User: The target is a pyrin domain-containing protein from Cyprinoidei, possibly just one domain of it: MGIFSLILLVNSLKELLEAELKEFQWHLQKDHECISKSDMEKQNRVKTVDKIMACFRPEEAVKITVDILRKMNQNNLAEQLENKHKKGNV

The starting nanobody, numbered sequentially like the target, is: EVQLVESGGGVVQPGGSLRLSCAASGFTLSDYLMAWYRQAAGIERELIASIYGERLRLYVDSVKGRFTISRDNSENTMYLQMNSLRAEDTGLYYCARFSDYGDYFDYWGQGTLVTVSS

Predicted starting complex, target first:
């Protein structure tokens, strides 16, 4: 369960441009108290995933990522992630 | 050129221990999701452990508590410490790197053989 969720998150975030990653990080720290503005300051993709997995259970980490991607109008990425998550749970 | 080279396999009695190494070249190992897979004869390769970033070390249930994945960034090398080995742990052990470009592991080592027998 956890390894699969980690792979899903890594695969999704690698598709974001640097400016998009910053937008993702902004939503992440704005929406969730476990993640502060300072946690996301100048952080790369690796550190972003690390913090998400430290703060949330694997199922929640995927759901939160899907929700943020949709807020960013990254609807294809959000759909791909959600579909892969459903397949991995069956 | 990206390369992964496993070492440290061998023959060990049940209850014994081994440490596998995966030396990486051509890339910085700590920037990637890395994994250990194992393959018993006649069976598909199975993912058993992964390492990513500073804190994420994850395991499948069958090895949790017995195996420890780690890395030494200064040596660009990943390790698998295997304790309390069982006959079912026998197999060929591979390290692998998760692709920057797709949803798959794109580079694999040659494998190192672990045999657990009395």
């Amino acid at each position: 369960m956890g390894i699969f969720s980690l792979i899903l998150l890594v695969n999704s975030l690698k598709e974001l441009l640097e400016a998009e990653l910053k937008e993702f990080q902004w939503h992440l720290q704005k929406d969730h108290e476990c993640i502060s503005k300072s946690d996301m300051e100048k952080q790369n993709r690796v550190k972003t995933v690390d913090k998400i997995m430290a703060c949330f259970r694997p199922e929640e980490a995927v759901k939160i990522t899907v929700d943020i991607l949709r807020k960013m109008n990254q609807n294809n990425l959000a759909e791909q992630l959600e579909n892969k998550h459903k397949k991995g749970n069956v | 050129e990206v390369q992964l080279v496993e070492s440290g396999g061998g023959v060990v009695q049940p209850g014994g221990s081994l440490r596998l190494s995966c030396a990486a070249s051509g890339f910085t190992l700590s920037d990637y999701l890395m994994a250990w897979y194992r393959q018993a004869a006649g069976i598909e390769r199975e993912l058993i452990a992964s390492i990513y970033g500073e804190r994420l070390r994850l395991y499948v249930d069958s090895v949790k508590g017995r195996f420890t994945i780690s890395r030494d960034n200064s040596e660009n090398t990943m390790y698998l410490q295997m304790n309390s080995l069982r006959a079912e742990d026998t197999g060929l052990y591979y390290c692998a790197r998760f692709s920057d470009y797709g949803d798959y592991f794109d580079y694999w080592g040659q494998g190192t053989l672990v045999t657990v027998s009395s």

All structures and outcomes here are a model's predictions, so real binding may differ.

What does Leu33→Tyr + Asp100→Glu do to the nanobody?

Advisor: It is predicted to destabilize the complex greatly. Leu33 in CDR1 originally rests against target Leu6, Ile7 and Val10, while Asp100 in CDR3 grazes target Lys14. The mutant cannot be placed reliably, perhaps because tyrosine crowds that hydrophobic patch. The starting design stays.

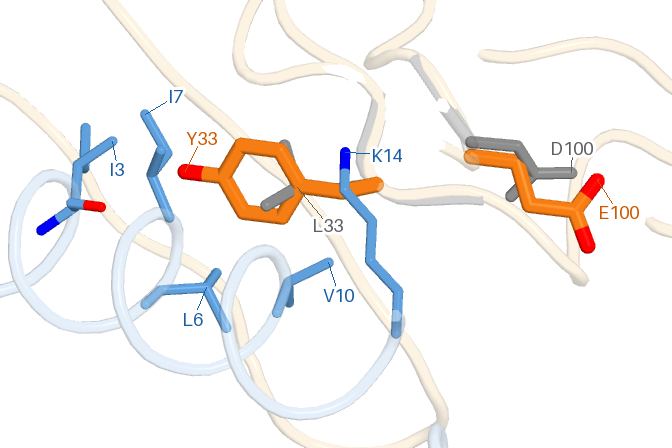
Leu33→Tyr + Asp100→Glu overlaid on the earlier pose near target Leu6, Ile7 and Lys14, with old side chains gray, new ones orange and target residues blue. Here and below, any dashes link polar atoms that lie close in one sampled model; the text counts only contacts that most of the models share.

User: What about Gly102→Asp + Asp103→Tyr?

Advisor: Predicted affinity falls sharply. In the starting CDR3, Gly102 makes a backbone hydrogen bond with target Lys14, and Asp103 touches target Asn11 and forms a salt bridge with Lys84. Tyrosine cannot keep that charge pairing, though the new contacts are uncertain.

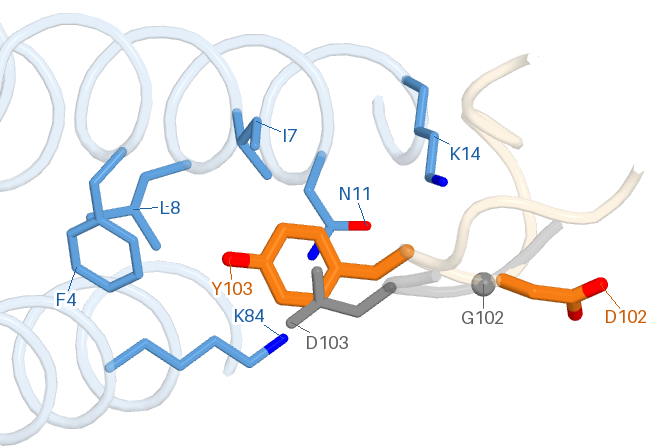
Gly102→Asp + Asp103→Tyr overlaid on the earlier pose near target Asn11, Lys14 and Lys84.

User: And Gly53→Tyr + Arg55→Tyr + Asp100→Trp?

Advisor: This mutant is far less likely to bind, by the model, and has no dependable pose. It removes the charge that Arg55 in CDR2 pairs with target Asp50, and adds large rings where Gly53 and Asp100 only brush target Val46 and Lys14.

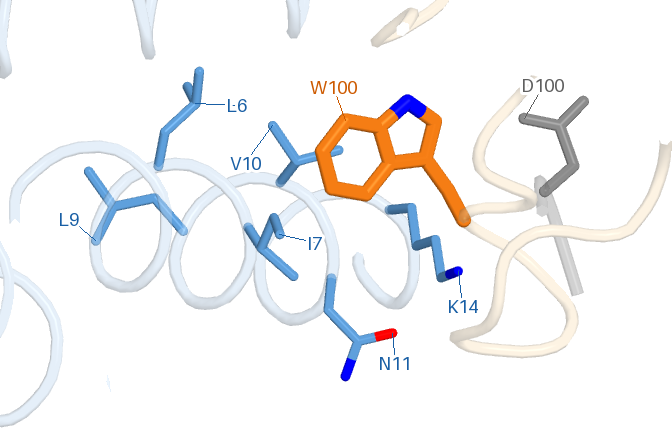
Asp100→Trp overlaid on the earlier pose near target Val10, Asn11 and Lys14.

User: How does Tyr52→Asn + Leu56→Tyr fare?

Advisor: It is a much poorer predicted binder. Both original CDR2 residues cover target Leu6 and Val49, with Tyr52 also reaching Val10 and Val46, and Leu56 reaching Asp50 and Met53. The new arrangement is unclear, but small, polar asparagine probably suits this greasy surface poorly.

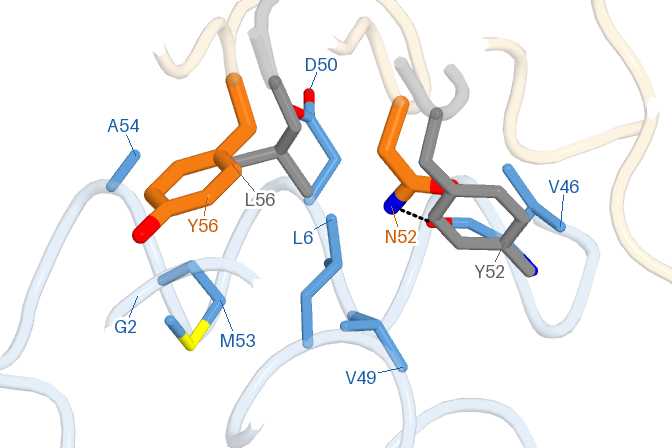
Tyr52→Asn + Leu56→Tyr beside target Leu6, Val46, Val49 and Met53.

User: What happens with Leu56→Pro + Phe98→Gln + Asp103→Lys?

Advisor: Predicted affinity falls steeply, and no clear pose emerges. Phe98 in CDR3 lies against target Ile7, Val10 and Asn11, and glutamine is much less hydrophobic. Proline may also distort CDR2, while Lys103 may repel target Lys84.

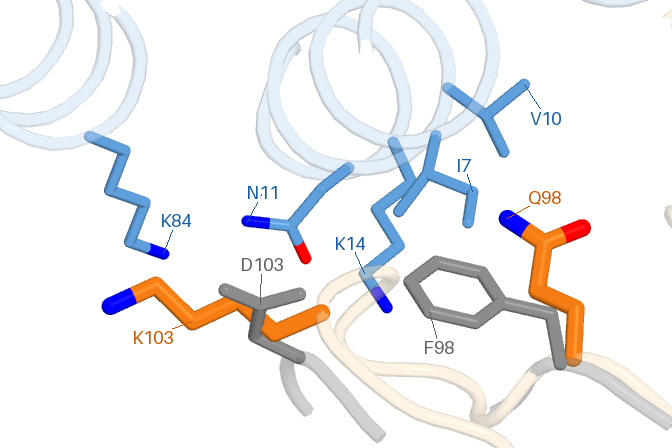
Phe98→Gln + Asp103→Lys overlaid on the earlier pose near target Ile7, Val10 and Lys84.

User: And Gly53→Tyr + Leu58→Phe?

Advisor: The pair is predicted to destabilize the complex severely. Leu58 in CDR2 fits against target Gly2, Ile3 and Leu6. A ring may be too bulky there, or the loop may need the flexibility of Gly53, but the mutant's placement is too uncertain to tell.

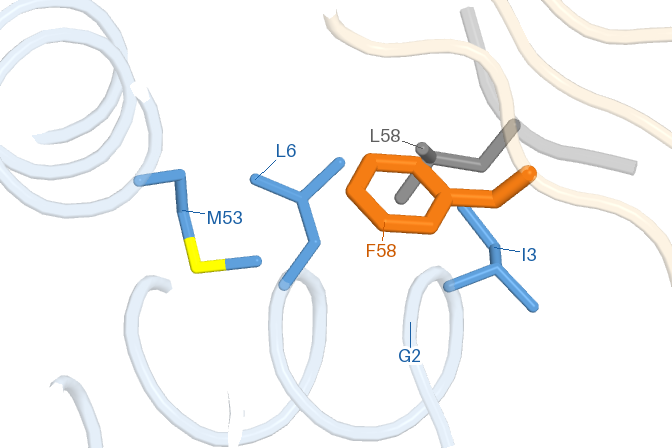
Leu58→Phe beside target Gly2, Ile3 and Leu6.

User: What does Tyr52→Phe + Tyr59→Asp do?

Advisor: By the model, binding becomes far less likely, with no settled pose. Position 52 loses only a hydroxyl, and Tyr59 in CDR2 just skims target Ile3, so the contacts do not explain so large a drop.

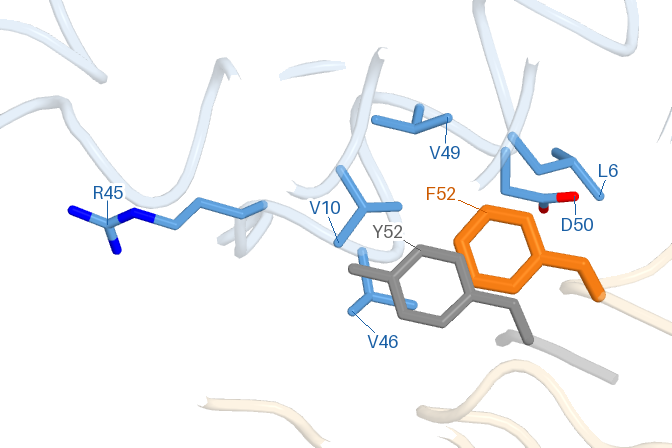
Tyr52→Phe beside target Leu6, Val10, Val46 and Val49.

User: How about Tyr52→Pro + Arg55→Lys + Asp103→Ser?

Advisor: This is a far poorer predicted binder, and its contacts are unresolved. Lysine keeps the positive charge that faces target Asp50, but proline removes the ring covering the target's valines, and serine cannot form a salt bridge with target Lys84.

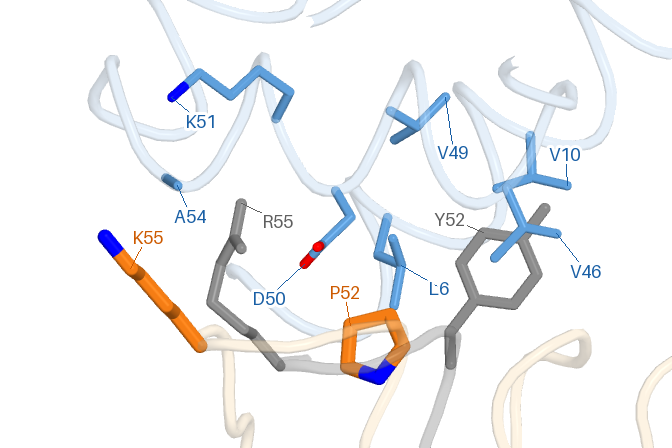
Tyr52→Pro + Arg55→Lys beside target Val46, Val49 and Asp50.

User: And Tyr59→His + Phe98→Val?

Advisor: Predicted affinity falls a long way. Valine may be too short to cover target Ile7 and Val10 as Phe98 does. However, the pose is unreliable, and the mutation at Tyr59, near target Ile3, could also matter.

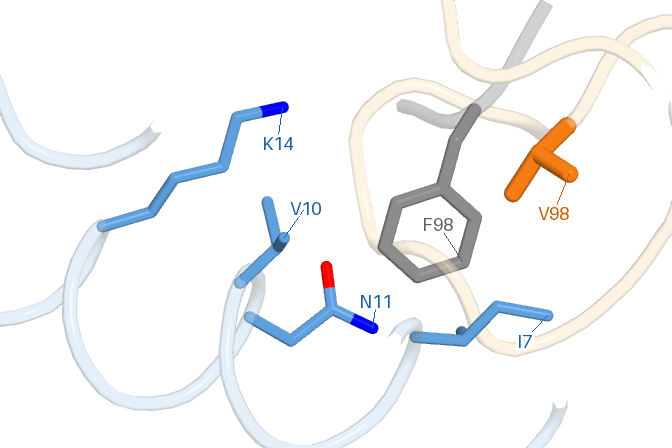
Phe98→Val beside target Ile7, Val10 and Asn11.

User: What comes of Tyr52→His + Arg55→Asn + Phe98→Met?

Advisor: Together they are predicted to destabilize the complex strongly, leaving no trustworthy pose. Methionine keeps position 98 hydrophobic, but histidine brings polarity to the patch around target Leu6 and Val49, and asparagine gives up the salt bridge to target Asp50.

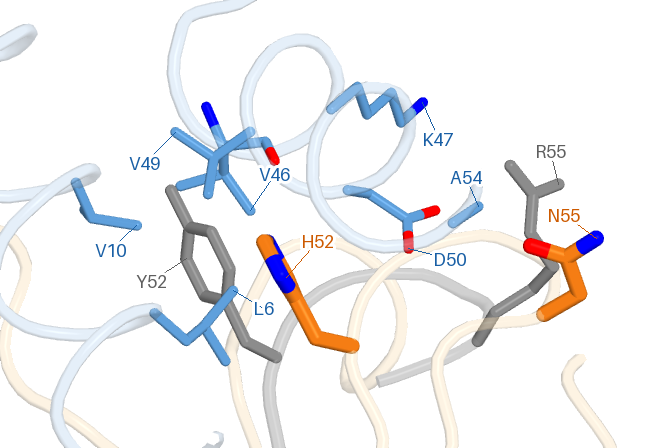
Tyr52→His + Arg55→Asn beside target Leu6, Val49 and Asp50.

User: And Tyr52→Met + Gly53→Ile + Gly102→Gln?

Advisor: The model finds this mutant much less likely to bind and cannot position it securely. Gly53 sits by target Val46, and Gly102 bonds with target Lys14. Larger residues might strain both loops, and flexible methionine may replace Tyr52 poorly.

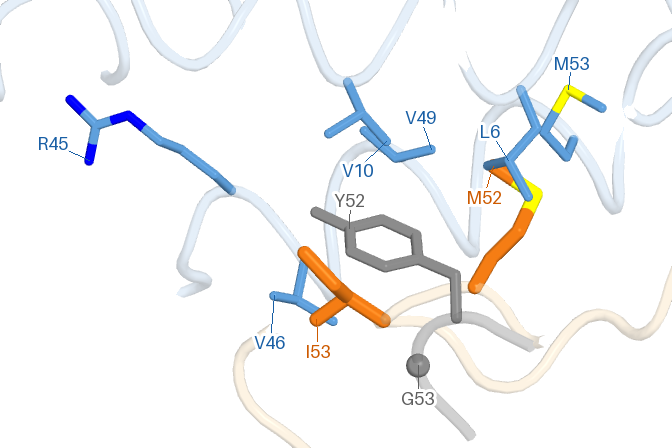
Tyr52→Met + Gly53→Ile overlaid on the earlier pose near target Leu6, Val46 and Val49.

User: What about Leu56→Thr + Ser99→Gly?

Advisor: Predicted affinity rises, making this the best design so far and the new base. Thr56 loses leucine's contact with target Val49 but keeps Leu6 and Met53, and adds backbone and side-chain hydrogen bonds to target Asp50. With both a methyl and a hydroxyl, threonine seems suited to this border between hydrophobic and charged surface.

Nanobody Glu54 and Arg55 also gain backbone hydrogen bonds to Asp50, although Arg55 loses its salt bridge and Asp103 its packing against target Asn11. Gly99 in CDR3 retains serine's backbone bond to target Lys14. The gains cluster around Thr56, but neither mutation is tested alone.

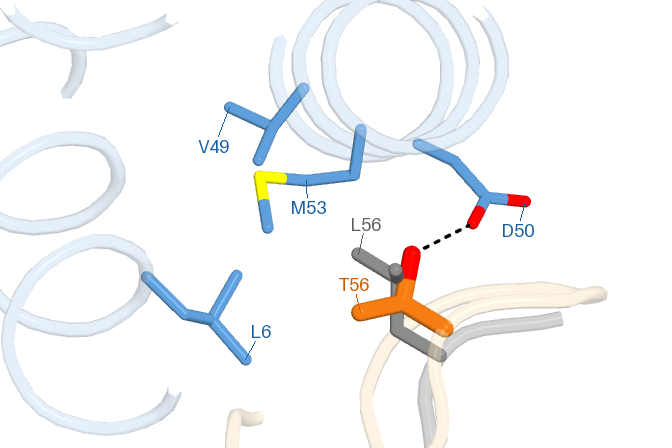
Leu56→Thr beside target Leu6, Val49, Asp50 and Met53.

User: On that design, what does Ser50→Asn + Phe98→Arg do?

Advisor: It gives a much poorer predicted binder with no definite pose. Arginine puts a charge where Phe98 meets target Ile7 and Val10, which is probably costly. Asparagine may also crowd the spot where Ser50 in CDR2 touches target Ile3.

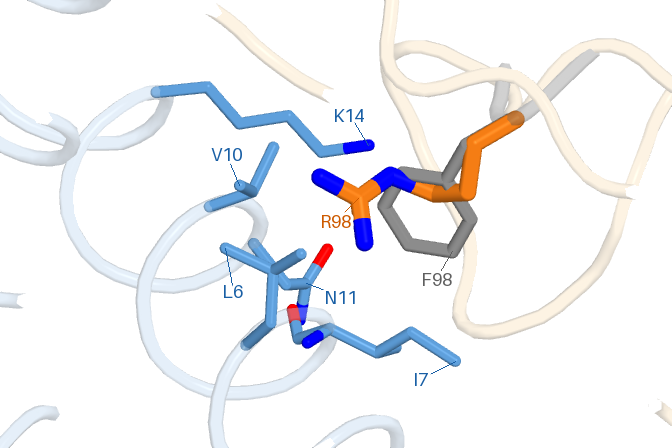
Phe98→Arg overlaid on the earlier pose near target Ile7, Val10 and Asn11.

User: And Arg55→Tyr + Leu58→Gly + Tyr101→Lys?

Advisor: Predicted affinity falls heavily. Tyr55 keeps the backbone bond to target Asp50 and leans against it, while position 101 in CDR3 still only grazes target Lys14. The likeliest cause is Gly58, which gives up leucine's packing against target Gly2, Ile3 and Leu6. A new contact between framework Leu47 and target Phe4 does not compensate.

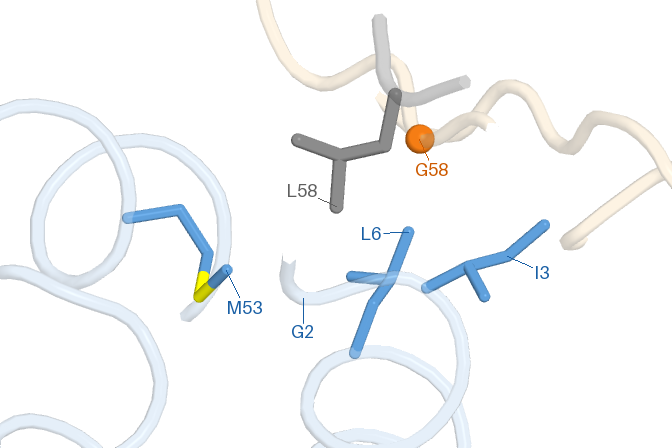
Leu58→Gly beside target Gly2, Ile3 and Leu6.

User: How does Tyr59→Ser + Phe105→Lys fare?

Advisor: It is far less likely to bind, by the model, and its placement is uncertain. Phe105 in CDR3 rests on target Ile7, probably a poor partner for charged lysine. Losing Tyr59 may contribute despite its marginal contact with target Ile3.

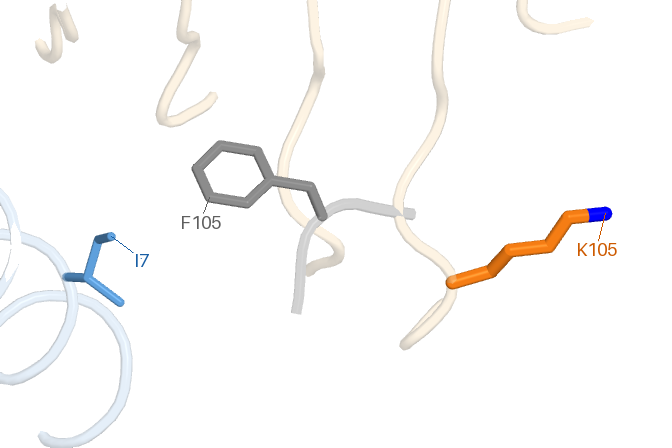
Phe105→Lys overlaid on the earlier pose near target Ile7.

User: What happens with Tyr52→Ile + Phe98→Leu?

Advisor: The pair is predicted to stabilize the complex, and both mutations join the best design so far. Ile52 keeps target Leu6, Val46 and Val49 but lets go of Val10, while Leu98 keeps target Ile7 and Val10 but leaves Asn11. These branched aliphatic side chains may fit the helical surface better than rings, though their effects cannot be separated.

Elsewhere, nanobody Asp103 gains a hydrogen bond to target Asn11, Leu33 loses touch with target Val10, and Gly102 loses its bond to target Lys14.

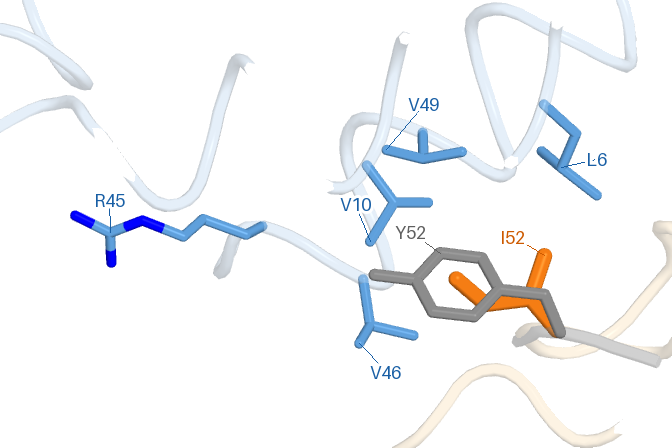
Tyr52→Ile beside target Leu6, Val10, Val46 and Val49.

User: From there, what about Leu33→Phe + Arg55→His + Asp100→Glu?

Advisor: Predicted affinity falls sharply. The mutated positions keep their partners: Phe33 meets target Leu6 and Ile7, His55 bonds with target Asp50, and Glu100 brushes target Lys14. However, nanobody Leu98 and Phe105 both lose Ile7, suggesting that the ring at position 33 displaces CDR3.

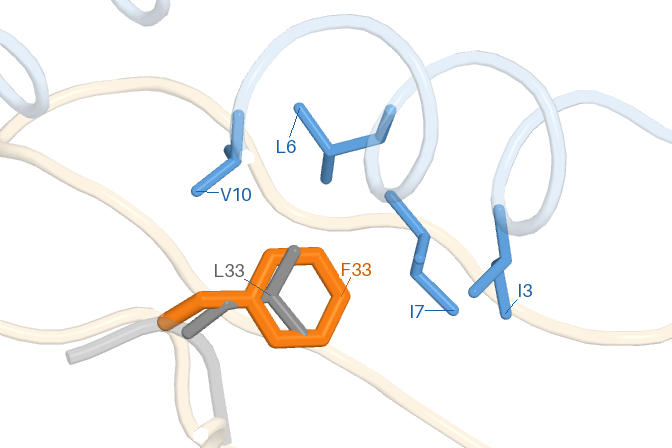
Leu33→Phe beside target Ile3, Leu6, Ile7 and Val10.

User: And Leu33→Phe + Asp100→Glu?

Advisor: This is also a far poorer predicted binder than the best design so far, now without a reliable pose. The drop therefore does not require His55. Crowding near target Leu6 and Ile7 remains plausible, though Glu100 is in both mutants too.

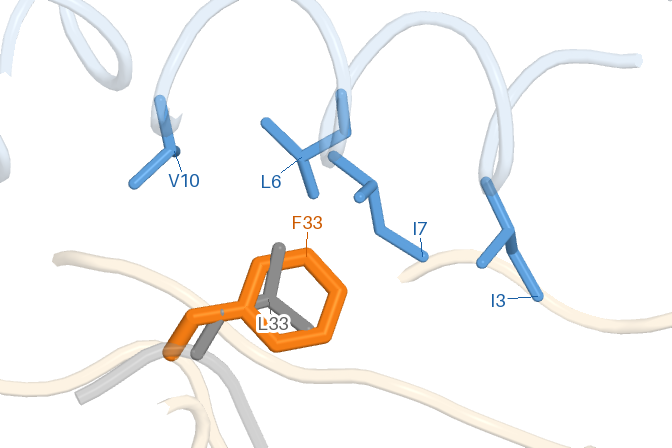
Leu33→Phe with target Leu6, Ile7 and their neighbors.

User: What does Arg55→His + Asp100→Glu + Gly102→Ser do?

Advisor: It yields a better predicted binder, and these mutations are kept. His55 retains the backbone bond to target Asp50 and adds a side-chain hydrogen bond. Whereas Gly102 only skims target Asn11, Ser102 restores the backbone bond to target Lys14, which Glu100 still hardly touches.

Nanobody Asp103 trades its side-chain bond to Asn11 for a backbone bond and packing, although it nears the like charge of target Glu15. The added hydrogen bonds may explain the gain. Since Glu100 is tolerated here, the aromatic residues at position 33 are the likelier cause of those earlier drops.

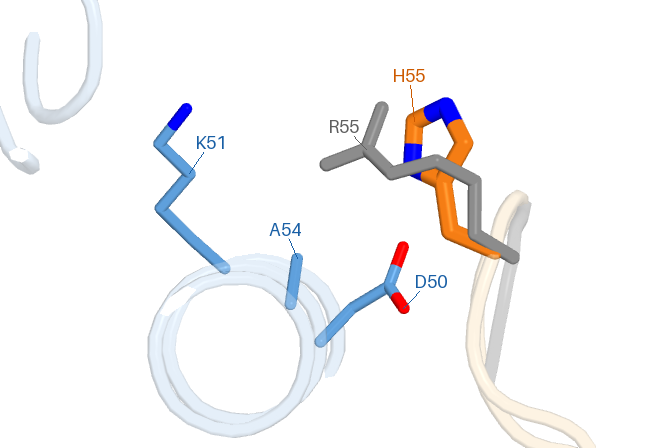
Arg55→His beside target Asp50, Lys51 and Ala54.

User: Which design is best overall, and what does this target want?

Advisor: The best carries Tyr52→Ile + Arg55→His + Leu56→Thr + Phe98→Leu + Ser99→Gly + Asp100→Glu + Gly102→Ser. It is a far better predicted binder than the start, with a confidently modelled interface.

Its sequence is: EVQLVESGGGVVQPGGSLRLSCAASGFTLSDYLMAWYRQAAGIERELIASIIGEHTRLYVDSVKGRFTISRDNSENTMYLQMNSLRAEDTGLYYCARLGEYSDYFDYWGQGTLVTVSS

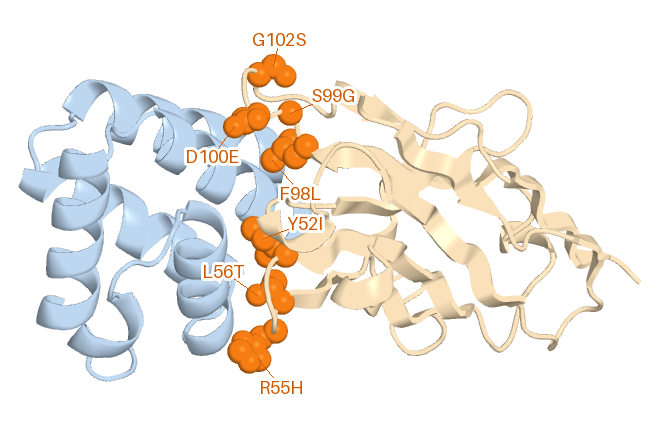
The final complex, with the target pale blue, the nanobody pale orange and side chains that differ from the start as orange spheres.

The predictions favor medium-sized aliphatic side chains over the target's hydrophobic helices. Nanobody Leu33, Ile52, Leu58 and Leu98, supported by Leu47, Ser50 and Phe105, cover target Ile3, Leu6, Ile7, Val10, Val46 and Val49.

Around that patch, they favor hydrogen bonding. Nanobody His55, Thr56 and Glu54 engage target Asp50, small Gly99 and Ser102 make backbone bonds with target Lys14, and acidic Asp103 meets target Asn11 and Lys84.

They disfavor aromatic rings at nanobody position 33, bulk at 53, glycine or phenylalanine at 58, polar or charged replacements at 52, 98 and 105, and loss of Tyr59 or Asp103. Every mutant combines mutations, so each of these preferences remains an inference.